The starting design was a 63-residue minibinder that lay against the helices of a DUF1828 domain-containing protein from Streptococcus.

Target sequence: MTEHYLPVKESLGYKNVKTALWNVFQIDLDKITIREGGYENFRFDLTYNRIPIIIIVAVTGKHQQFEIGEGGTVTISLPDPDYPTSSFSETQFLDCVIKDPTIEKRIRHISGKKEENVEFLFKVLKDYLESDEAKLLLKNKDIILDTVSIDTIGVVEDHLELLLIDDNLWLSYTEHDHLLKLQEKINNYIHYLESKQYVEKYGDNFKEKVIHIIFQYAPSDNGLAFLVQVQKVLQSTDMSLKVTLPD

Starting binder: MRSGKEPKKINGSLEGEVIYFETPEELSEEIEEILEEYKDKEVALFVFKVKGKYALFYIVFEN

Co-folded model of the target and the binder:
């Protein structure tokens, strides 16, 4: 006979994770989109203090002979500080969060079938996410802006338009670096225009040259003030700054 | 020192308007004055080079 597996939302792993998630974070697992991996396996993503977290509950594929617990495992992955938008690692959680070897050993053997163990794991996670050390994860997800290139160049009606795409969050911790990188990129746009590097490809028959910044996330108050001052810097030139904010 | 300019505050304190300088030496002197005036605070200074001149403005962070 094949063993009887329950639907994921009826499984012991789901119930224990749901209870622990509510008790520790006051987050209702029933309102989170989960991805099922067959049998009683599932995963979901959440964000706490602006840090994305991946939680994986695996019941099969990890035989009991490789783990000392029963049933399944609960795994937490945090962003890699070097590649915070594209890489997640359980090793990163353990290396960055757990300094006590006895806690680390207990966490490596936590089973999703024991509510007490899952709750302990989530308490350790929450303490970390609320700590100053977790700011490293935010800092390393900071400002990605290619300051030495022009993102896109195009002709719009009778003016030249240079696009600057800014997909970065506006966090108070990263705001200063964000503004410094915008300064560097905008200065390179100005230099490109003043040195007439565009002429060979586009000609020089433009009344206006527009630097157009498109933000995926609304700038902070300091970000908006910075942009106003950049507009003032350009106001006596044939260059201008256009800003598109997200809806 | 600073010639009586009334700074504008926007949440996190943008101070003063854009100031223009012909030379790097003039720019450096003003930067030193700003840093001394706000020595107990974090200051972000922004410089743009436009039409052969240096444009400066800054933001003072209150903590």
């Amino acid at each position: 006979m094949t063993e009887h597996y329950l639907p994921v939302k009826e499984s012991l792993g789901y119930k224990n994770v749901k209870t622990a998630l509510w008790n520790v974070f006051q987050i209702d697992l029933d309102k989170i989109t989960i991805r099922e991996g067959g049998y009683e396996n599932f995963r979901f993503d959440l964000t706490y203090n602006r840090i994305p977290i991946i939680i994986i509950v695996a019941v099969t594929g990890k035989h009991q002979q490789f783990e000392i617990g029963e049933g399944g495992t609960v795994t937490i992955s945090l962003p890699d500080p070097d590649y915070p938008t594209s890489s997640f690692s359980e090793t990163q959680f353990l290396d960055c969060v757990i300094k006590d070897p006895t806690i680390e050993k207990r966490i490596r053997h936590i089973s999703g079938k024991k509510e007490e163990n899952v709750e302990f794991l989530f308490k350790v996670l929450k303490d970390y996410l609320e700590s100053d050390e977790a700011k490293l994860l935010l800092k390393n997800k900071d400002i990605i802006l290619d300051t030495v290139s022009i993102d896109t160049i195009g002709v719009v009606e009778d003016h030249l338009e240079l696009l600057l795409i800014d997909d970065n969050l506006w966090l108070s911790y990263t705001e200063h670096d964000h503004l410094l990188k915008l300064q560097e990129k905008i200065n390179n746009y100005i230099h490109y225009l003043e040195s007439k590097q565009y002429v060979e490809k586009y000609g020089d028959n433009f009344k206006e040259k527009v630097i157009h910044i498109i933000f995926q996330y609304a700038p902070s108050d300091n970000g908006l003030a910075f942009l106003v001052q950049v507009q003032k810097v350009l106001q006596s030139t044939d260059m201008s700054l256009k800003v598109t904010l997200p809806d | 020192m600073r010639s009586g300019k009334e700074p504008k505050k926007i949440n996190g304190s943008l101070e003063g308007e854009v100031i223009y300088f012909e030379t790097p030496e003039e720019l450096s002197e003003e930067i030193e004055e700003i840093l001394e005036e706000y020595k107990d605070k974090e200051v972000a200074l922004f410089v743009f080079k436009v039409k052969g001149k240096y444009a400066l403005f800054y933001i003072v962070f209150e903590n």

The binder's second and third strands formed most of the interface. Phe46, Phe48 and Phe57 gathered around target Phe226, while Val50 and Ala55 met target Val233. The binder's backbone at Val47, Lys49 and Lys51 made hydrogen bonds along target Gln183, Asn187 and Glu194, and one of its loops rested on target Ala225, Gln229 and Val233. Every structure and outcome here reflects a computed view of the interface, not a laboratory measurement.

## Variant 1: position 57

With phenylalanine 57 changed to aspartate, binding was expected to fall far below that of the start. The ring had rested on target Phe226 and Gln229, whereas the variant could not be placed reliably. A short, charged side chain probably suited this aromatic surface poorly, and Phe57 stayed.

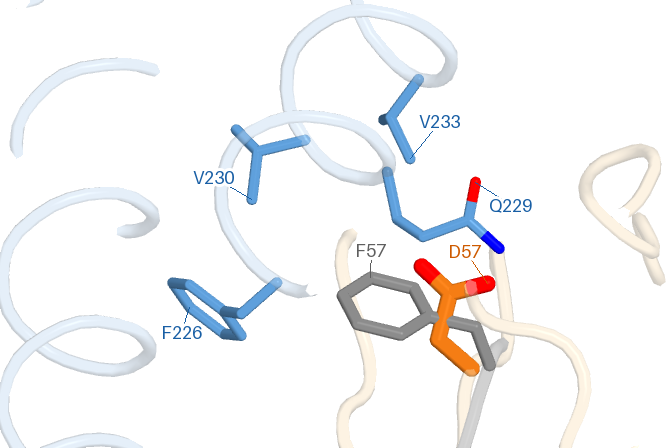
Phenylalanine 57 (gray) to aspartate (orange), laid onto the earlier pose, with target Phe226, Gln229, Val230 and Val233 (blue). Throughout, dashed lines are the polar contacts of just the one model drawn; the text goes by what most predictions agree on, which may be fewer bonds.

## Variant 2: position 17

When glutamate 17 was changed to aspartate, predicted recognition of the target continued about unaltered. Glu17 had only grazed target Gln229, while Asp17 formed a salt bridge with target Lys232. Water competes for such charge pairs, which may explain the lack of benefit. The change was not kept.

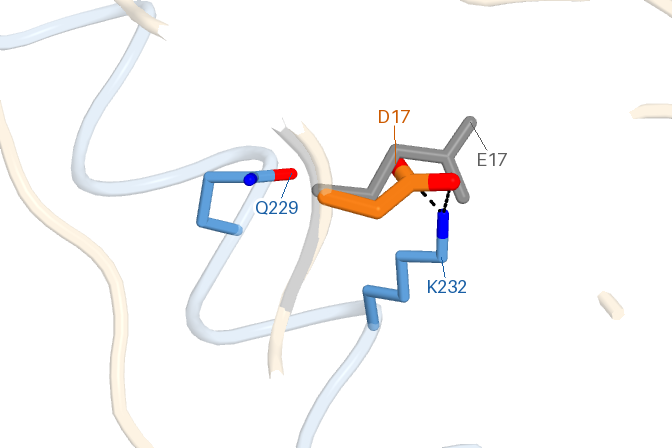
Glutamate 17 to aspartate, with target Gln229 and Lys232.

## Variant 3: position 18

Next to the running best, the valine 18 to proline variant was predicted to bind better. This loop position kept its contact with target Val233 and traded target Gln229 for Lys232, against which binder Glu17 now packed and formed a salt bridge. Proline restricts the backbone and may have steadied the loop in a useful shape. This variant became the running best.

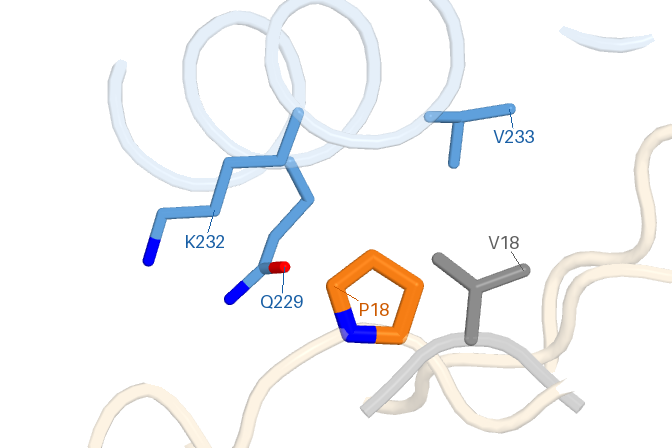
Valine 18 to proline, with target Gln229, Lys232 and Val233.

## Variant 4: positions 48 and 57

Phenylalanine 48 to isoleucine came with phenylalanine 57 to asparagine, and modelled binding worsened greatly. Ile48 still reached target Phe226 and Val230 but lost Gln183, Ile186 and Asn187. In the running best, Phe57 covered target Phe226, Gln229, Val230 and Val233, of which Asn57 kept only Gln229.

The binder shifted, its Tyr20 meeting target Val233 and its Glu17 no longer packing against target Lys232. Both changes removed central rings, so neither could be blamed alone, and neither was kept.

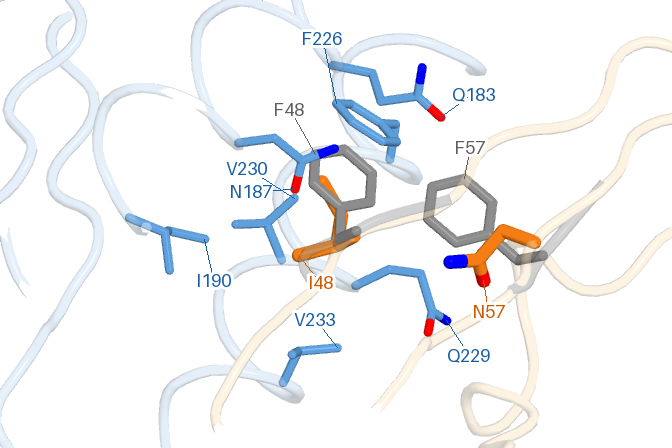
Phenylalanine 48 to isoleucine and phenylalanine 57 to asparagine, with the old binder laid onto the new pose near target Gln183, Phe226 and Val230.

## Variant 5: positions 10 and 57

The variant combining isoleucine 10 to leucine with phenylalanine 57 to lysine lost much of its predicted affinity and was dropped. Ile10, in a loop, had touched target Asn222, but now no dependable pose emerged. A charge on the largely nonpolar patch beneath Phe57 seemed the likelier cause, echoing the aspartate result, though the leucine was not tested separately.

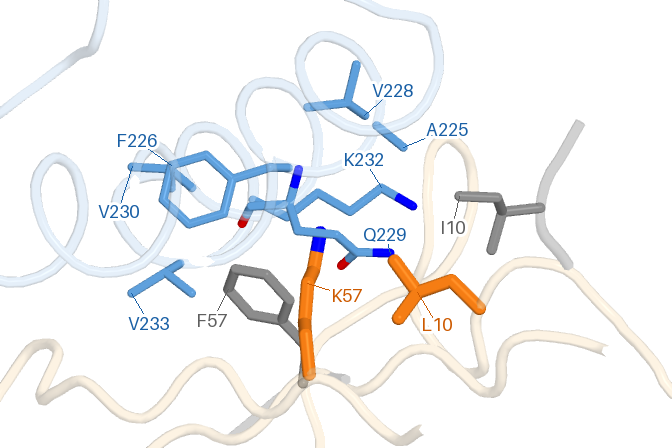
Phenylalanine 57 to lysine and isoleucine 10 to leucine, laid onto the earlier pose near target Ala225, Phe226, Gln229 and Val233.

## Variant 6: position 49

With lysine 49 changed to glutamine, the design was predicted to be a roughly equivalent binder. Both residues hydrogen-bonded to target Asn187 through the strand's backbone, which probably made the side chain's identity matter little. Lys49 stayed.

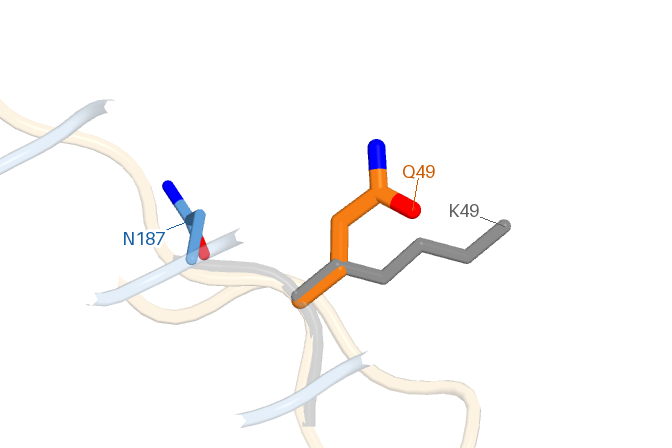
Lysine 49 to glutamine, with target Asn187.

## Variant 7: positions 10 and 50

Once isoleucine 10 was changed to valine and valine 50 to phenylalanine, binding was expected to drop steeply. Val10 lost its hold on target Asn222, which instead hydrogen-bonded to the backbone of binder Gly12 in a shifted pose. Phe50 kept target Val233 but exchanged Ile190 for Thr237. The ring may have been too bulky for the space valine filled, although the loss at position 10 could also have mattered. Both changes were discarded.

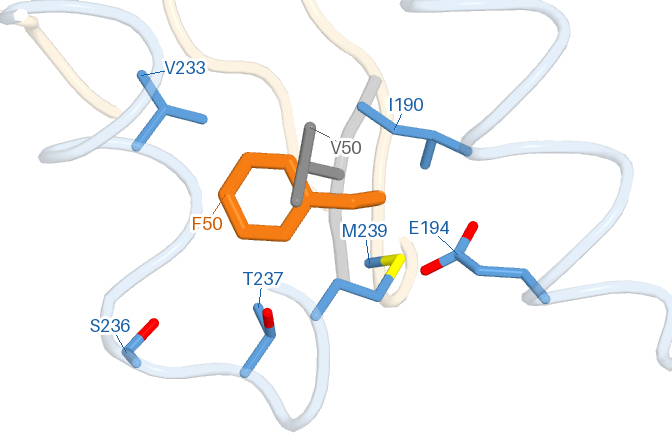
Valine 50 to phenylalanine, with the old binder laid onto the new pose near target Ile190, Val233 and Thr237.

## Variant 8: positions 5 and 57

When lysine 5 to glycine was paired with phenylalanine 57 to valine, predicted recognition deteriorated. Loop position 5 had no lasting target contact in either form. Val57 touched only target Gln229, the binder moved, and its Phe48 lost target Asn187. This suggested that position 57 needed size as well as nonpolar character, though glycine may also have loosened the loop. The running best stood.

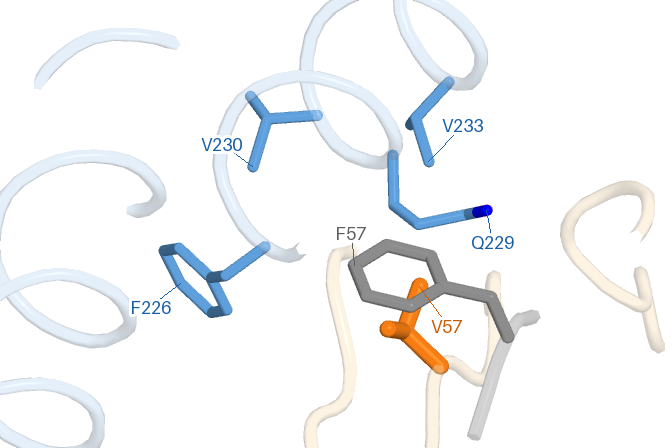
Phenylalanine 57 to valine, with target Phe226, Gln229, Val230 and Val233.

## Variant 9: position 51

Beside the running best, the lysine 51 to threonine variant was modelled to bind about equally well. The pose shifted, and this loop residue lost its packing against target Thr237 and its hydrogen bond to the backbone of target Ser236. Its own backbone still bonded to target Glu194, so the lysine side chain appeared dispensable. The change was not adopted.

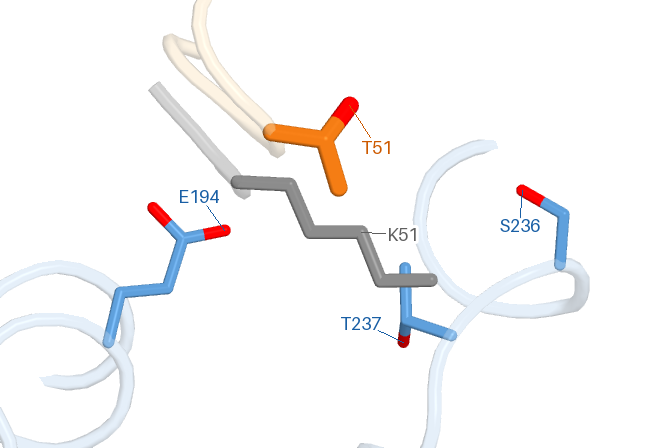
Lysine 51 to threonine, with target Glu194, Ser236 and Thr237.

## Variant 10: position 20

For tyrosine 20 to leucine, computed binding held about steady. Tyr20, on the first strand, had only brushed target Lys232 and Val233, and Leu20 made no consistent contact as the binder repositioned. There was apparently little to lose, and Tyr20 remained.

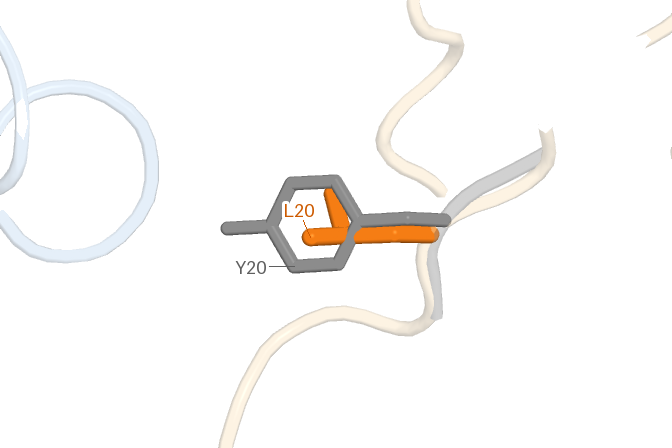
Tyrosine 20 to leucine, with the old binder laid onto the new pose and no target residue near enough to draw.

## Variant 11: positions 6 and 46

The variant carrying glutamate 6 to isoleucine and phenylalanine 46 to asparagine lost predicted affinity. Phe46 had spanned target Leu179, Leu180, Gln183 and Phe226, whereas Asn46 reached only Phe226. Loop position 6 went from no stable contact to skimming target Asp82.

The pose shifted, bringing binder Glu42 against target His176 and binder Phe61 against target Glu175 and His176. These gains probably could not replace the ring's nonpolar packing, though the two changes were not separated. Neither was retained.

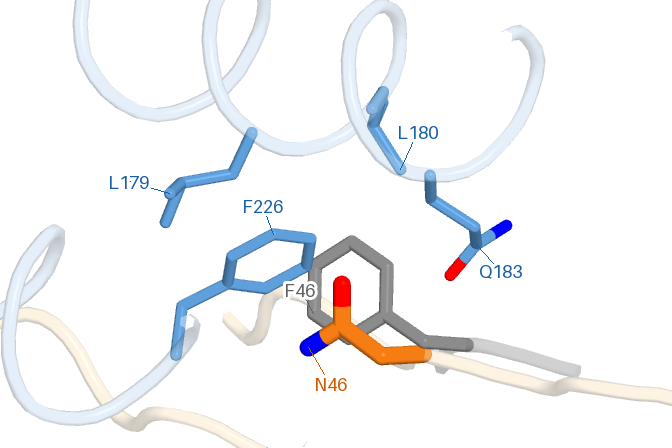
Phenylalanine 46 to asparagine, with target Leu179, Leu180, Gln183 and Phe226.

## Variant 12: positions 14 and 20

With leucine 14 to asparagine and tyrosine 20 to phenylalanine installed, the design was predicted to be a superior binder. In an altered pose, loop position 14 gave up its contact with target Ala225, while Phe20 settled against target Val233. Removing the hydroxyl may have suited that nonpolar neighbor, but the contacts did not reveal which change helped. Both entered the running best.

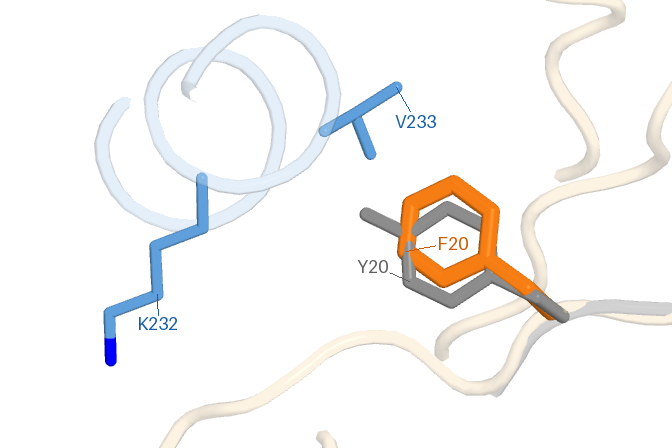
Tyrosine 20 to phenylalanine, with target Lys232 and Val233.

## Variant 13: position 48

Once phenylalanine 48 was changed to arginine, binding was expected to decrease sharply. The ring had sat among target Gln183, Ile186, Asn187, Phe226 and Val230, and the variant found no trustworthy placement. Burying a charge in that partly nonpolar hollow was probably too costly, and Phe48 stayed.

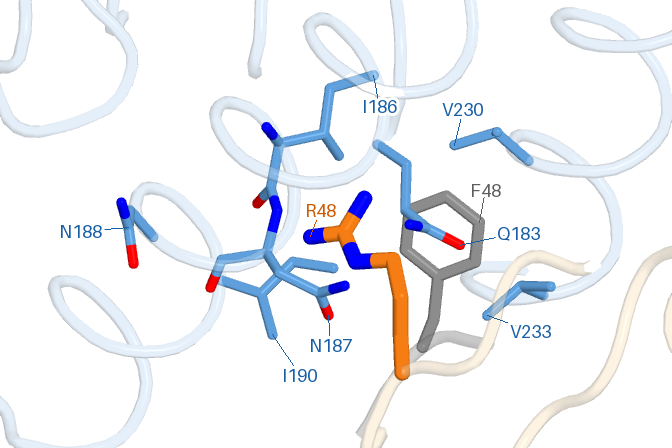
Phenylalanine 48 to arginine, laid onto the earlier pose near target Gln183, Ile186, Asn187 and Val230.

## Variant 14: position 8

After lysine 8 was changed to tyrosine, predicted recognition stayed much the same. Lys8, in a loop, had scarcely reached target Asn222, while Tyr8 lay against both Asn222 and Glu175. The added contact brought no evident gain, for reasons the structure left unclear, and the change was not kept.

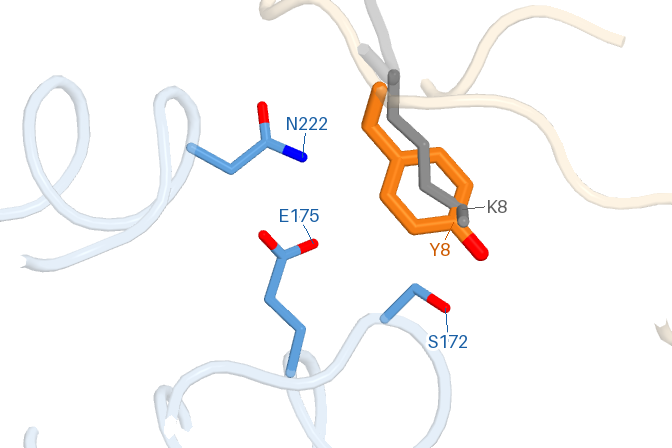
Lysine 8 to tyrosine, with target Ser172, Glu175 and Asn222.

## Variant 15: positions 44 and 61

Compared with the running best, the variant with alanine 44 to glutamine and phenylalanine 61 to lysine was predicted to bind better. Ala44, on the second strand, had simply touched target His176. Gln44 kept that contact, hydrogen-bonded to the histidine's backbone and reached target Leu179. On the third strand, Phe61 had lightly brushed target Glu175 and Asn222, whereas Lys61 formed a salt bridge with Glu175.

Elsewhere, binder Asn14 gained a backbone hydrogen bond to target Gln229, and binder Phe46 lost target Leu180. Polar partners plausibly suited this edge of the site, though neither change was tested alone. Both were carried forward.

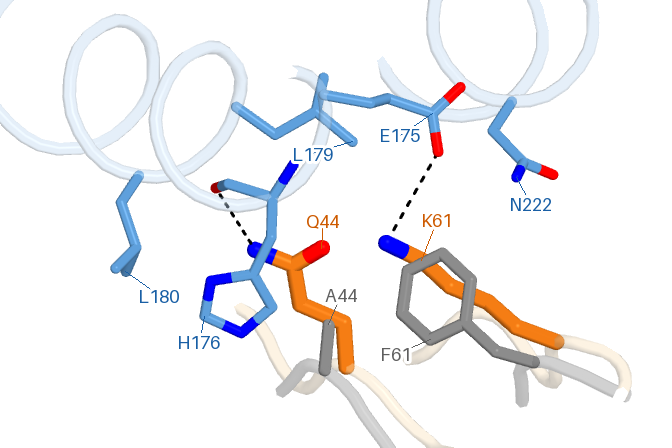
Alanine 44 to glutamine and phenylalanine 61 to lysine, with target Glu175, His176, Leu179 and Asn222.

## What the target favored

Variant 15 was the overall best, with predicted binding far better than that of the start. It differed by Asn14, Pro18, Phe20, Gln44 and Lys61.

Final binder: MRSGKEPKKINGSNEGEPIFFETPEELSEEIEEILEEYKDKEVQLFVFKVKGKYALFYIVKEN

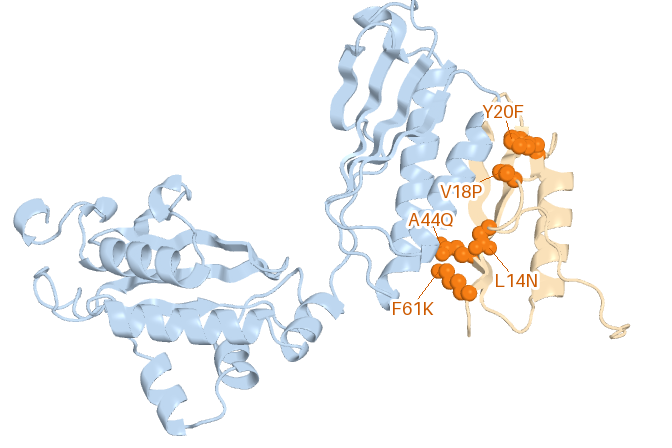
The final complex, with the target pale blue, the binder pale orange and side chains that differ from the start as orange spheres.

The predictions favored large aromatic side chains at binder positions 46, 48 and 57, clustered around target Phe226, and a compact nonpolar residue at 50 against target Ile190 and Val233. Binder positions 47, 49 and 51 supplied backbone hydrogen bonds, and the latter two each tolerated another polar side chain.

Around this core, the predictions favored proline at 18, with Glu17 paired to target Lys232. They also favored two combinations whose members were not assessed separately: Asn14 with Phe20, and Gln44 with Lys61 facing target His176 and Glu175. They argued most clearly against charge at 48 or 57. Smaller replacements for the three core rings and a bulky ring at 50 also looked worth avoiding, although that evidence came from paired changes.